# Fitting a nanobody to the surface of a nucleotidyltransferase

The nanobody covered a patch where a helix ran out into a loop, with acidic side chains beside an exposed tryptophan and leucine. This surface belonged to a predicted nucleotidyltransferase from the Terrabacteria group, possibly a single domain of it. None of these binders was made or assayed, so all structures and binding effects are computed predictions.

Target sequence: MKENQDRNIQNVYRQIVEISKKYQVKKVVLFGSRARGTNMPKSDIDLAIYGCADFGGLSDSLNEDLWSLLKLDIINMDNKYVSSELVSEIEKDGVVLYEKV

Starting nanobody: QVQLQESGGGLVQPGGSLRLSCAASGFTLSSYSTGWVRQAPGEGREWVSAILYDGSSIYYADSVKGRFTIARDNVKNTLYLLMDSLKSDDTAVYYCARRNYSRGSYVGGDVYWGQGTQVTVSS

In silico complex, binder last:
Amino acid sequence: MKENQDRNIQNVYRQIVEISKKYQVKKVVLFGSRARGTNMPKSDIDLAIYGCADFGGLSDSLNEDLWSLLKLDIINMDNKYVSSELVSEIEKDGVVLYEKV
Amino acid sequence: QVQLQESGGGLVQPGGSLRLSCAASGFTLSSYSTGWVRQAPGEGREWVSAILYDGSSIYYADSVKGRFTIARDNVKNTLYLLMDSLKSDDTAVYYCARRNYSRGSYVGGDVYWGQGTQVTVSS
């Protein structure tokens, strides 16, 4: 319970931030069960990405270069079709992993 | 038929060294992202080190940086993990692992596993 959930997940978040910086991302927010603290050890990592011009490239790099056993669910928040319900969830429960200036 | 055969584990004192080997068959090692995953008793699994398929990047978990070295021998189709300065916290079963697909694949559930080799660091 304690070692892999806490230590491994923080190492995974650090890798996510490092990769996101390479793509000039403005903000990365963790949401979903991990942000709420209700997750199972194998729960997906739900990420909201803001301000990324090459979202396809970022998404490919996160799935290829990230060394984690967990699945990522990556949402482009610059997409006009993102529901207001999802925006509200992220505003309520989201945890900012990285924000540029 | 894809197979990964680990060897080289054992009992070692703190500060000691081991070299783990993973003989790969049924695929070319340098065509896939491969690495080492460990599992301590009662814990989940974690990547310790890995090499991207094209060799462009090598990963080490923070807990092993500077102590472990991953290496690949393409002639023998064998992956290695050189472990120095071993600590009791390194005690685990070490699995050789290959991603099933090099691009667009999910991290995690799409991995071929070896049977594992036990490393025990005991004072």

At the outset, binder residues W47, A50, Y59 and R99 surrounded target W67, while framework residues W47 and W113 lay against target L69. Each step mutated the parent sequence, meaning the best nanobody up to that point, and was compared with it.

## Around the target's tryptophan and helix end

Step 1 combined L52->R in CDR2 with S102->Y and R103->I in CDR3, and predicted affinity was about the same. Leucine 52 had only grazed the target, whereas arginine formed a salt bridge with target D65. The new tyrosine rested on target K71, but isoleucine lost the contact R103 had made with target E64. Gains and losses may have cancelled, and the parent sequence was kept.

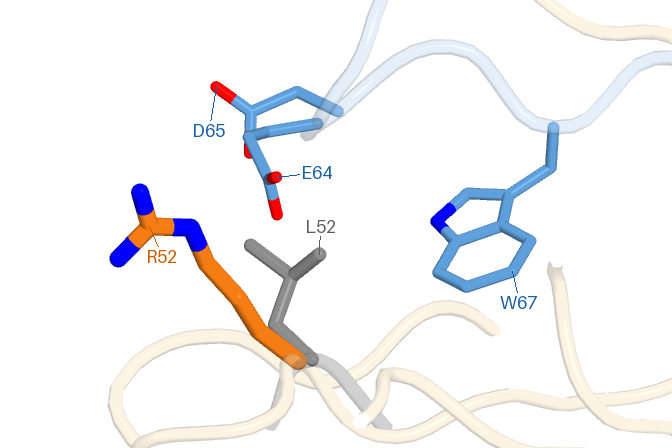
L52->R is shown near target E64, D65 and W67, with the old side chain gray, the new one orange and target residues blue. The close-ups each come from a single predicted structure, whose polar contacts are dashed; the text goes by what most predictions agree on, which may be fewer bonds.

Step 2 tried A50->M, S102->F and R103->F, which gave a predicted loss. The small CDR2 alanine had sat against target W67, and both CDR3 residues had been near target E64. The variant could not be placed reliably, so crowding of the tryptophan was only one possible cause.

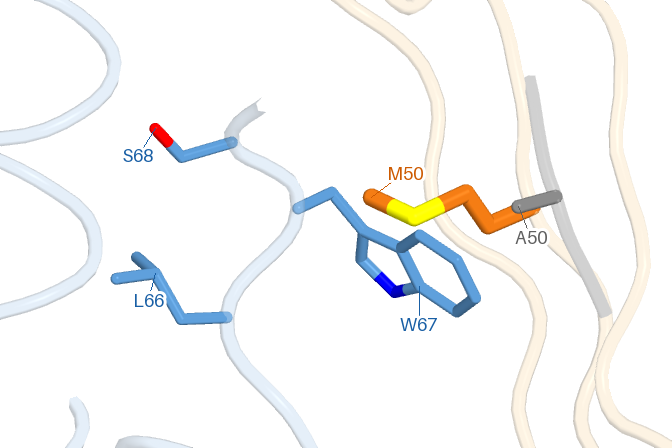
A50->M is shown with target L66, W67 and S68, the variant overlaid on the parent's pose.

With A50->W alone in step 3, predicted binding was weaker. No dependable structure emerged, but this time the loss belonged to one position. An indole ring probably needed more room than alanine's methyl group had occupied beside target W67.

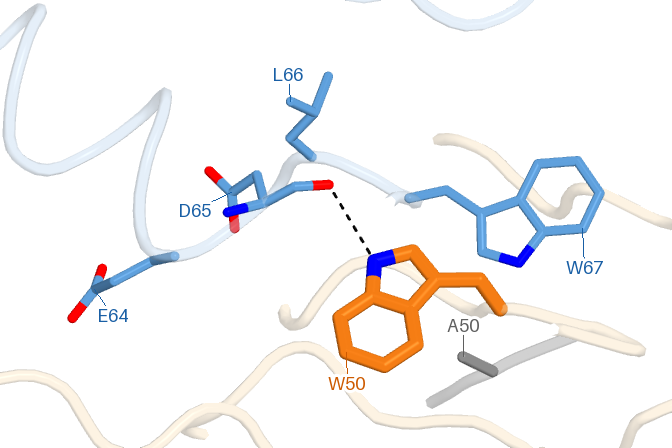
A50->W is shown beside target E64, D65, L66 and W67.

Step 4 paired R99->K with Y106->R in CDR3, and the variant was expected to be a stronger binder. Lysine kept arginine's contact with target W67 and its hydrogen bonds to the backbone of target E64 and L66, and it also reached the backbone of target N63. A compact ammonium group suits the carbonyls left exposed at the end of a helix.

At position 106, tyrosine had merely brushed target K71. Arginine lay along that residue and formed salt bridges with target D44 and D73, while binder V107 gained a backbone pairing with target L72. Either mutation could have driven the gain, and both entered the parent sequence.

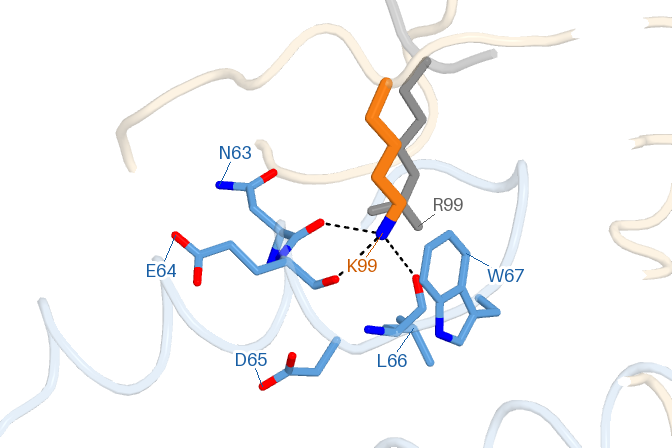
R99->K is shown with target N63, E64, D65, L66 and W67.

## The CDR2 flank and the CDR3 loop

Predicted affinity was lower in step 5, after Y59->F, S105->I and R106->Y had been introduced together.

Y59 had lain against target W67, S105 had paired with the backbone of target I74, and R106 had bridged to target D44 and D73. Losing that positive charge was a plausible cause, though the new pose was too uncertain to confirm it.

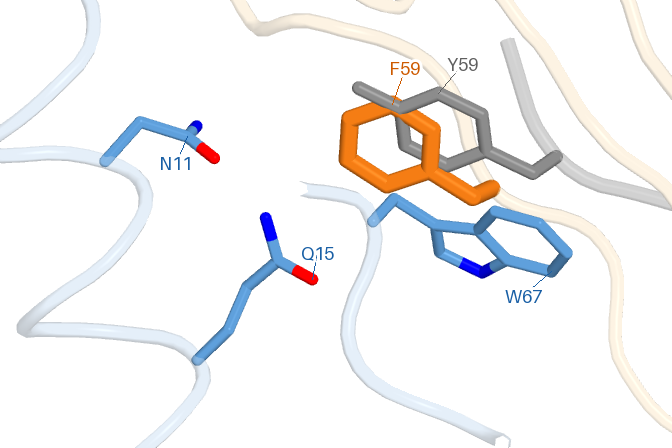
Y59->F is shown near target N11, Q15 and W67.

In step 6, K99->Y and R106->I brought a large predicted loss. The model found no convincing arrangement for the complex. Chemically, tyrosine was unlikely to reproduce lysine's bonding to the target's helix end, and isoleucine had no charge to offer target D44 and D73.

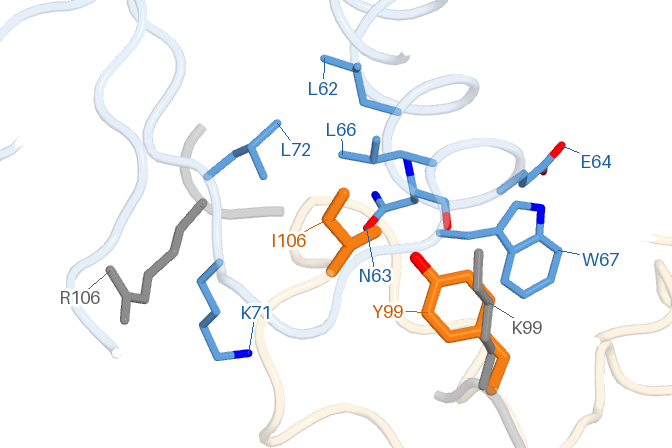
K99->Y and R106->I are overlaid on the parent's pose, with target L62, N63, E64, L66, W67, K71 and L72.

Step 7 introduced Y59->D, S105->R and D110->G, leaving the nanobody far less likely to bind, by the model. The mutations removed an aromatic neighbor of target W67, enlarged the residue beside target I74 and deleted the acid that had paired with target K71. Without a trustworthy pose, their effects could not be separated.

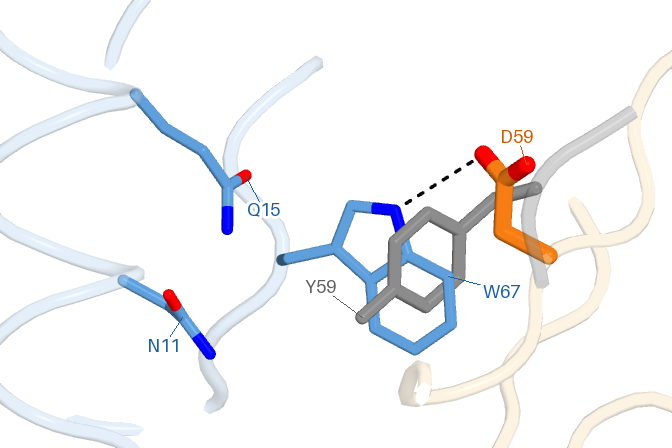
Y59->D is shown with target N11, Q15 and W67.

Y59->E and D110->Q followed in step 8, and predicted binding was much weaker. The parent's ring contact with target W67 and salt bridge to target K71 were again at stake, and the new contacts were unresolved. Like step 7, this put an acid at position 59, suggesting that a carboxylate was a poor partner for the tryptophan.

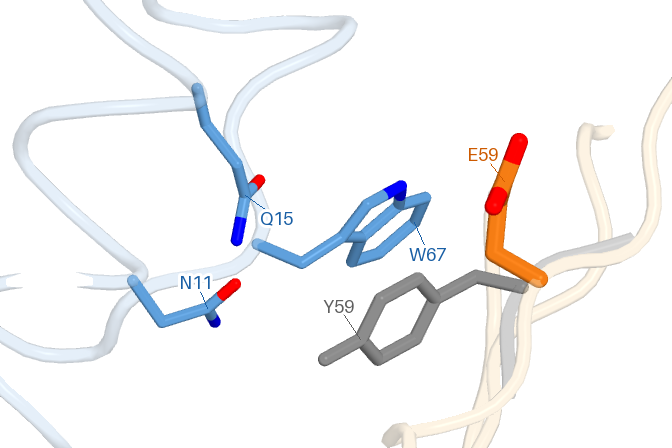
Y59->E is superimposed on the parent's pose beside target N11, Q15 and W67.

Step 9 made the single mutation R103->P, with no real change in predicted affinity. Arginine had formed a salt bridge with target D60, whereas proline made no lasting contact. Binder R106 also lost its bridge to target D73, while V107 gained contact with target L62. The bridge to target D60 therefore looked dispensable, but the parent sequence retained arginine.

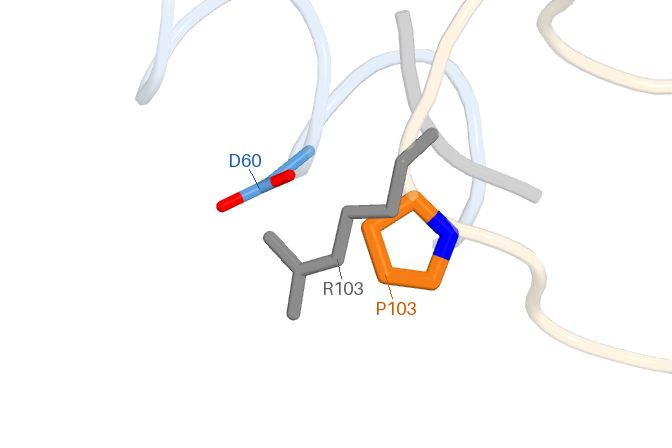
R103->P is shown next to target D60.

S102->T and G109->A, in step 10, left predicted binding essentially level. Serine's backbone hydrogen bond to target N63 disappeared, as did glycine's faint contact with the target loop from S68 to K71. Binder G108 lost its hydrogen bonds too, and D110 its salt bridge to target K71. The contacts did not explain why this cost so little, and neither mutation was kept at this step.

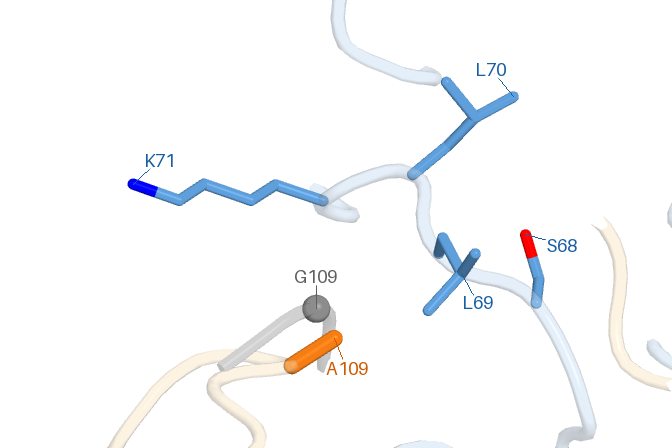
G109->A is shown with target S68, L69, L70 and K71.

## Facing target E64 and D65

Step 11 combined L52->F, Y101->H and D110->L, and the result was expected to be a weaker binder. In the parent, L52 had skimmed target E64, D65 and W67, Y101 had leaned on target E64, and D110 had paired with target K71. The variant's placement was unclear, but larger or new hydrophobic groups may have matched these charged surroundings poorly.

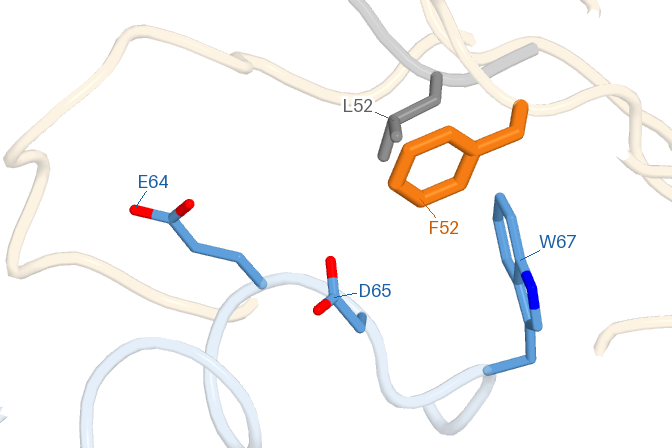
L52->F is shown near target E64, D65 and W67.

After K99->W and G108->Q in step 12, predicted affinity was far lower. Lysine had bonded to the target's helix end, and the glycine backbone to target N63 and K71. No reliable pose was available, although added bulk could have obstructed both close approaches. As in step 6, an aromatic residue at 99 accompanied a large loss.

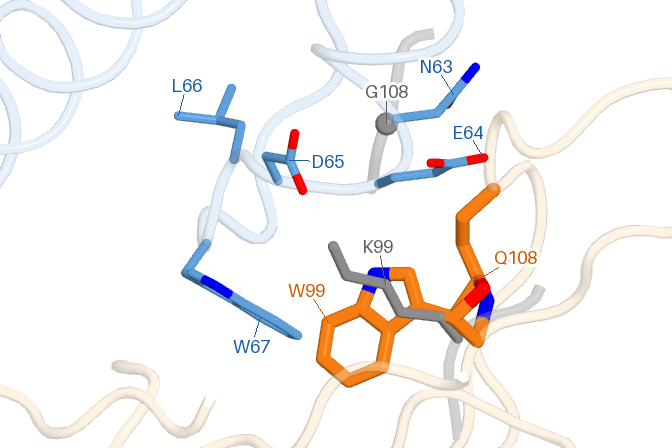
K99->W and G108->Q are laid onto the parent's pose with target N63, E64, D65, L66 and W67.

Step 13 brought together L52->K, G109->A and D110->N for a predicted gain. Lysine replaced leucine's marginal contact with a salt bridge to target D65. Neither A109 nor N110 touched the target consistently, and the old bridge from D110 to target K71 was gone. The new charge pair was an appealing explanation, but it was not isolated, and a similar pair in step 1 had brought no net benefit. All three mutations were carried forward.

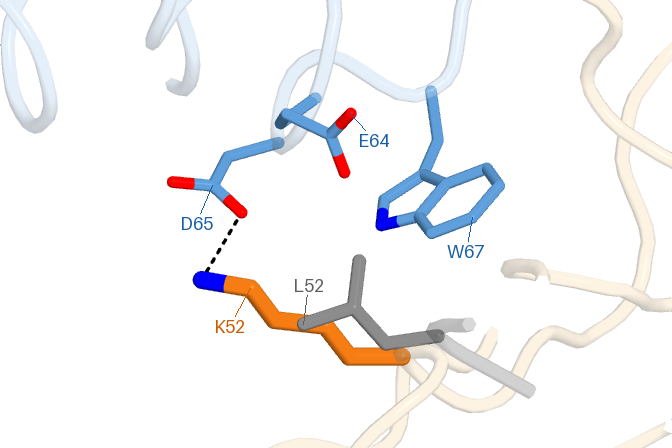
L52->K is shown with target E64, D65 and W67.

In step 14, S33->Y in CDR1 and R103->D made predicted binding far weaker. Serine had sat at the fringe of target E64 and W67, where tyrosine might not have fitted. Aspartate would have replaced the salt bridge to target D60 with repulsion, a harsher change than the tolerated proline. Both ideas remained inferences because the model could not settle on a pose.

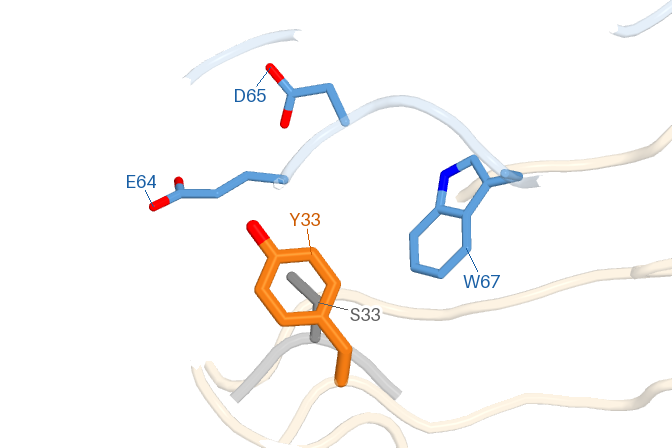
S33->Y is shown beside target E64, D65 and W67.

Step 15 tested K52->S, R103->K and R106->H, and the predicted loss was large. K52 and R103 had bridged to target D65 and D60, respectively, while R106 had only grazed target N63 in this parent's model. The variant's contacts were uncertain, but it carried less positive charge toward an acidic surface.

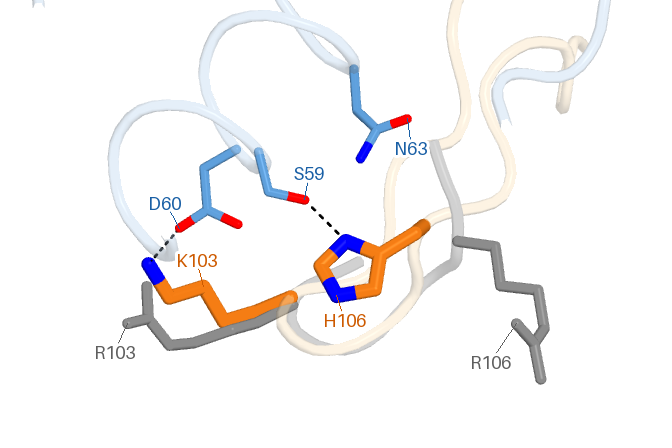
R106->H and R103->K are shown with target S59, D60 and N63.

A50->L with Y101->M, in step 16, made the nanobody less likely to bind, by the model. Leucine still met target W67, but methionine barely reached target N63, where tyrosine had covered both N63 and E64. The binder shifted, picking up framework contacts with target N4 and Q5 while its K99 came off target W67. This was consistent with limited room at position 50, although losing the tyrosine could also have mattered.

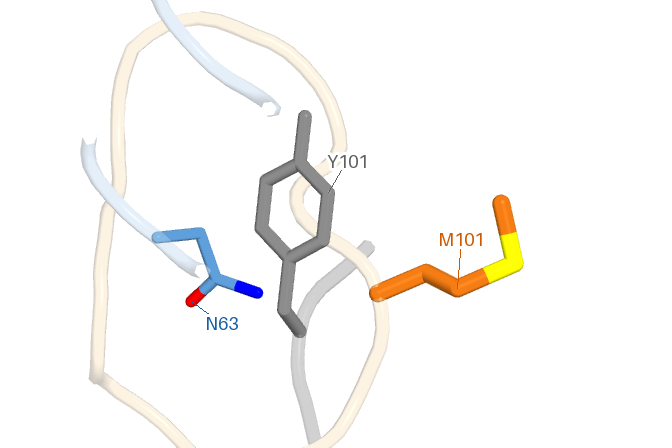
Y101->M is shown near target N63, with the parent binder overlaid on the new pose.

Step 17 changed only K52->R, and predicted affinity was higher. Both side chains formed a salt bridge with target D65, so the contacts alone did not explain the difference. Arginine's broad guanidinium group may have met the carboxylate with better geometry. R52 joined the parent sequence.

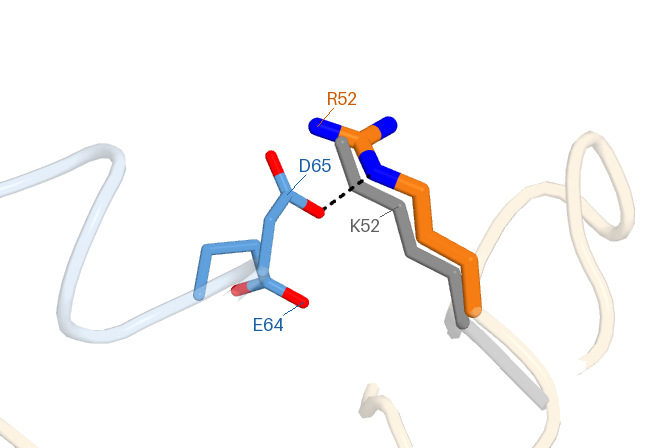
K52->R is shown beside target E64 and D65.

## Along the target's helix and neighboring strand

Step 18 combined Y101->H, R106->L and V107->L, giving weaker predicted binding. Histidine lost tyrosine's contact with target N63 and E64, including a hydrogen bond to the latter. R106 had again bridged to target D44 and D73 in this parent, whereas leucine only skimmed target K71 and L72. L107 kept the backbone pairing with target L72 and extended to target S59 and I74, but that apparently did not offset the lost polar contacts.

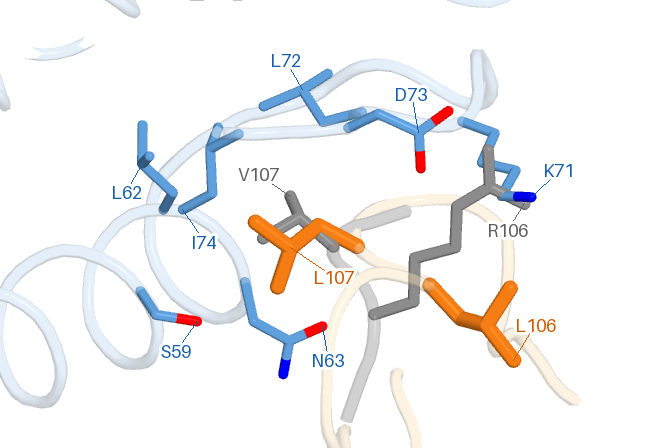
V107->L and R106->L are shown with target S59, L62, N63, K71, L72, D73 and I74.

In step 19, Y53->H in CDR2 and G104->N in CDR3 produced a predicted loss. Histidine rested on target E64 as tyrosine had, but asparagine lost glycine's backbone hydrogen bond to target D60. Nearby, binder Y101, R103 and S105 also lost contacts with the target helix. Glycine may have allowed a loop shape that asparagine disturbed, though the mutations were not tested separately.

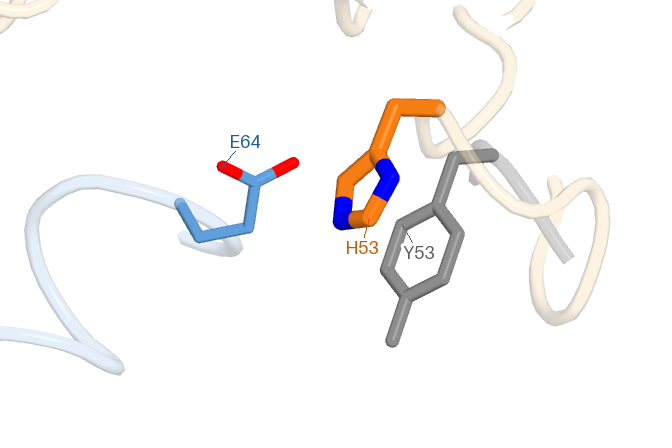
Y53->H is shown next to target E64.

## The interface as a whole

The best design was the parent sequence from step 17, which differed from the start by L52->R, R99->K, Y106->R, G109->A and D110->N. It was expected to be a much stronger binder than the starting nanobody, and its interface was modelled with moderate confidence.

Final nanobody: QVQLQESGGGLVQPGGSLRLSCAASGFTLSSYSTGWVRQAPGEGREWVSAIRYDGSSIYYADSVKGRFTIARDNVKNTLYLLMDSLKSDDTAVYYCARKNYSRGSRVGANVYWGQGTQVTVSS

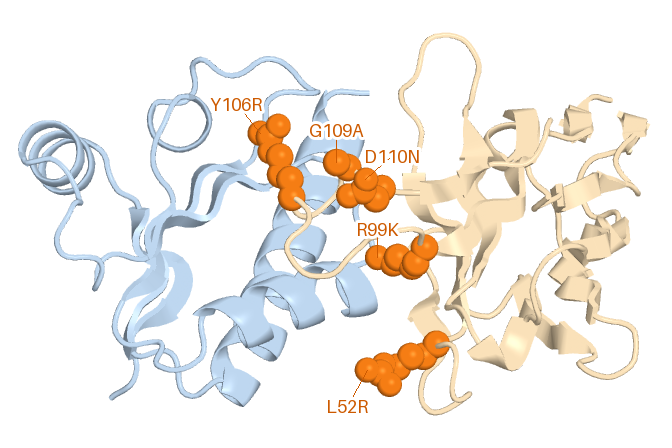
The whole final complex is shown with the target pale blue, the binder pale orange and side chains that differ from the start as orange spheres.

The predictions favored a snug hydrophobic center bordered by positive charge. Binder W47, A50 and Y59 enclosed target W67, while V37, W47 and W113 covered target L69. Around them, the preferred residues were arginine at 52 for target D65, lysine at 99 for the carbonyls at the helix end, and arginine at 106 for target D44 and D73. Of these three choices, only arginine over lysine at 52 was isolated by a single mutation. Binder Y101, G104, V107 and G108 held CDR3 along the target's helix and strand, whereas the salt bridges from 103 and 110 appeared expendable.

The predictions argued most directly against bulk at binder position 50. On the less certain evidence of combined mutations, they also disfavored aromatic residues at 33 or 99, acids at 59 or 103, removing the charge at 106, and replacing Y101 or the glycines at 104 and 108.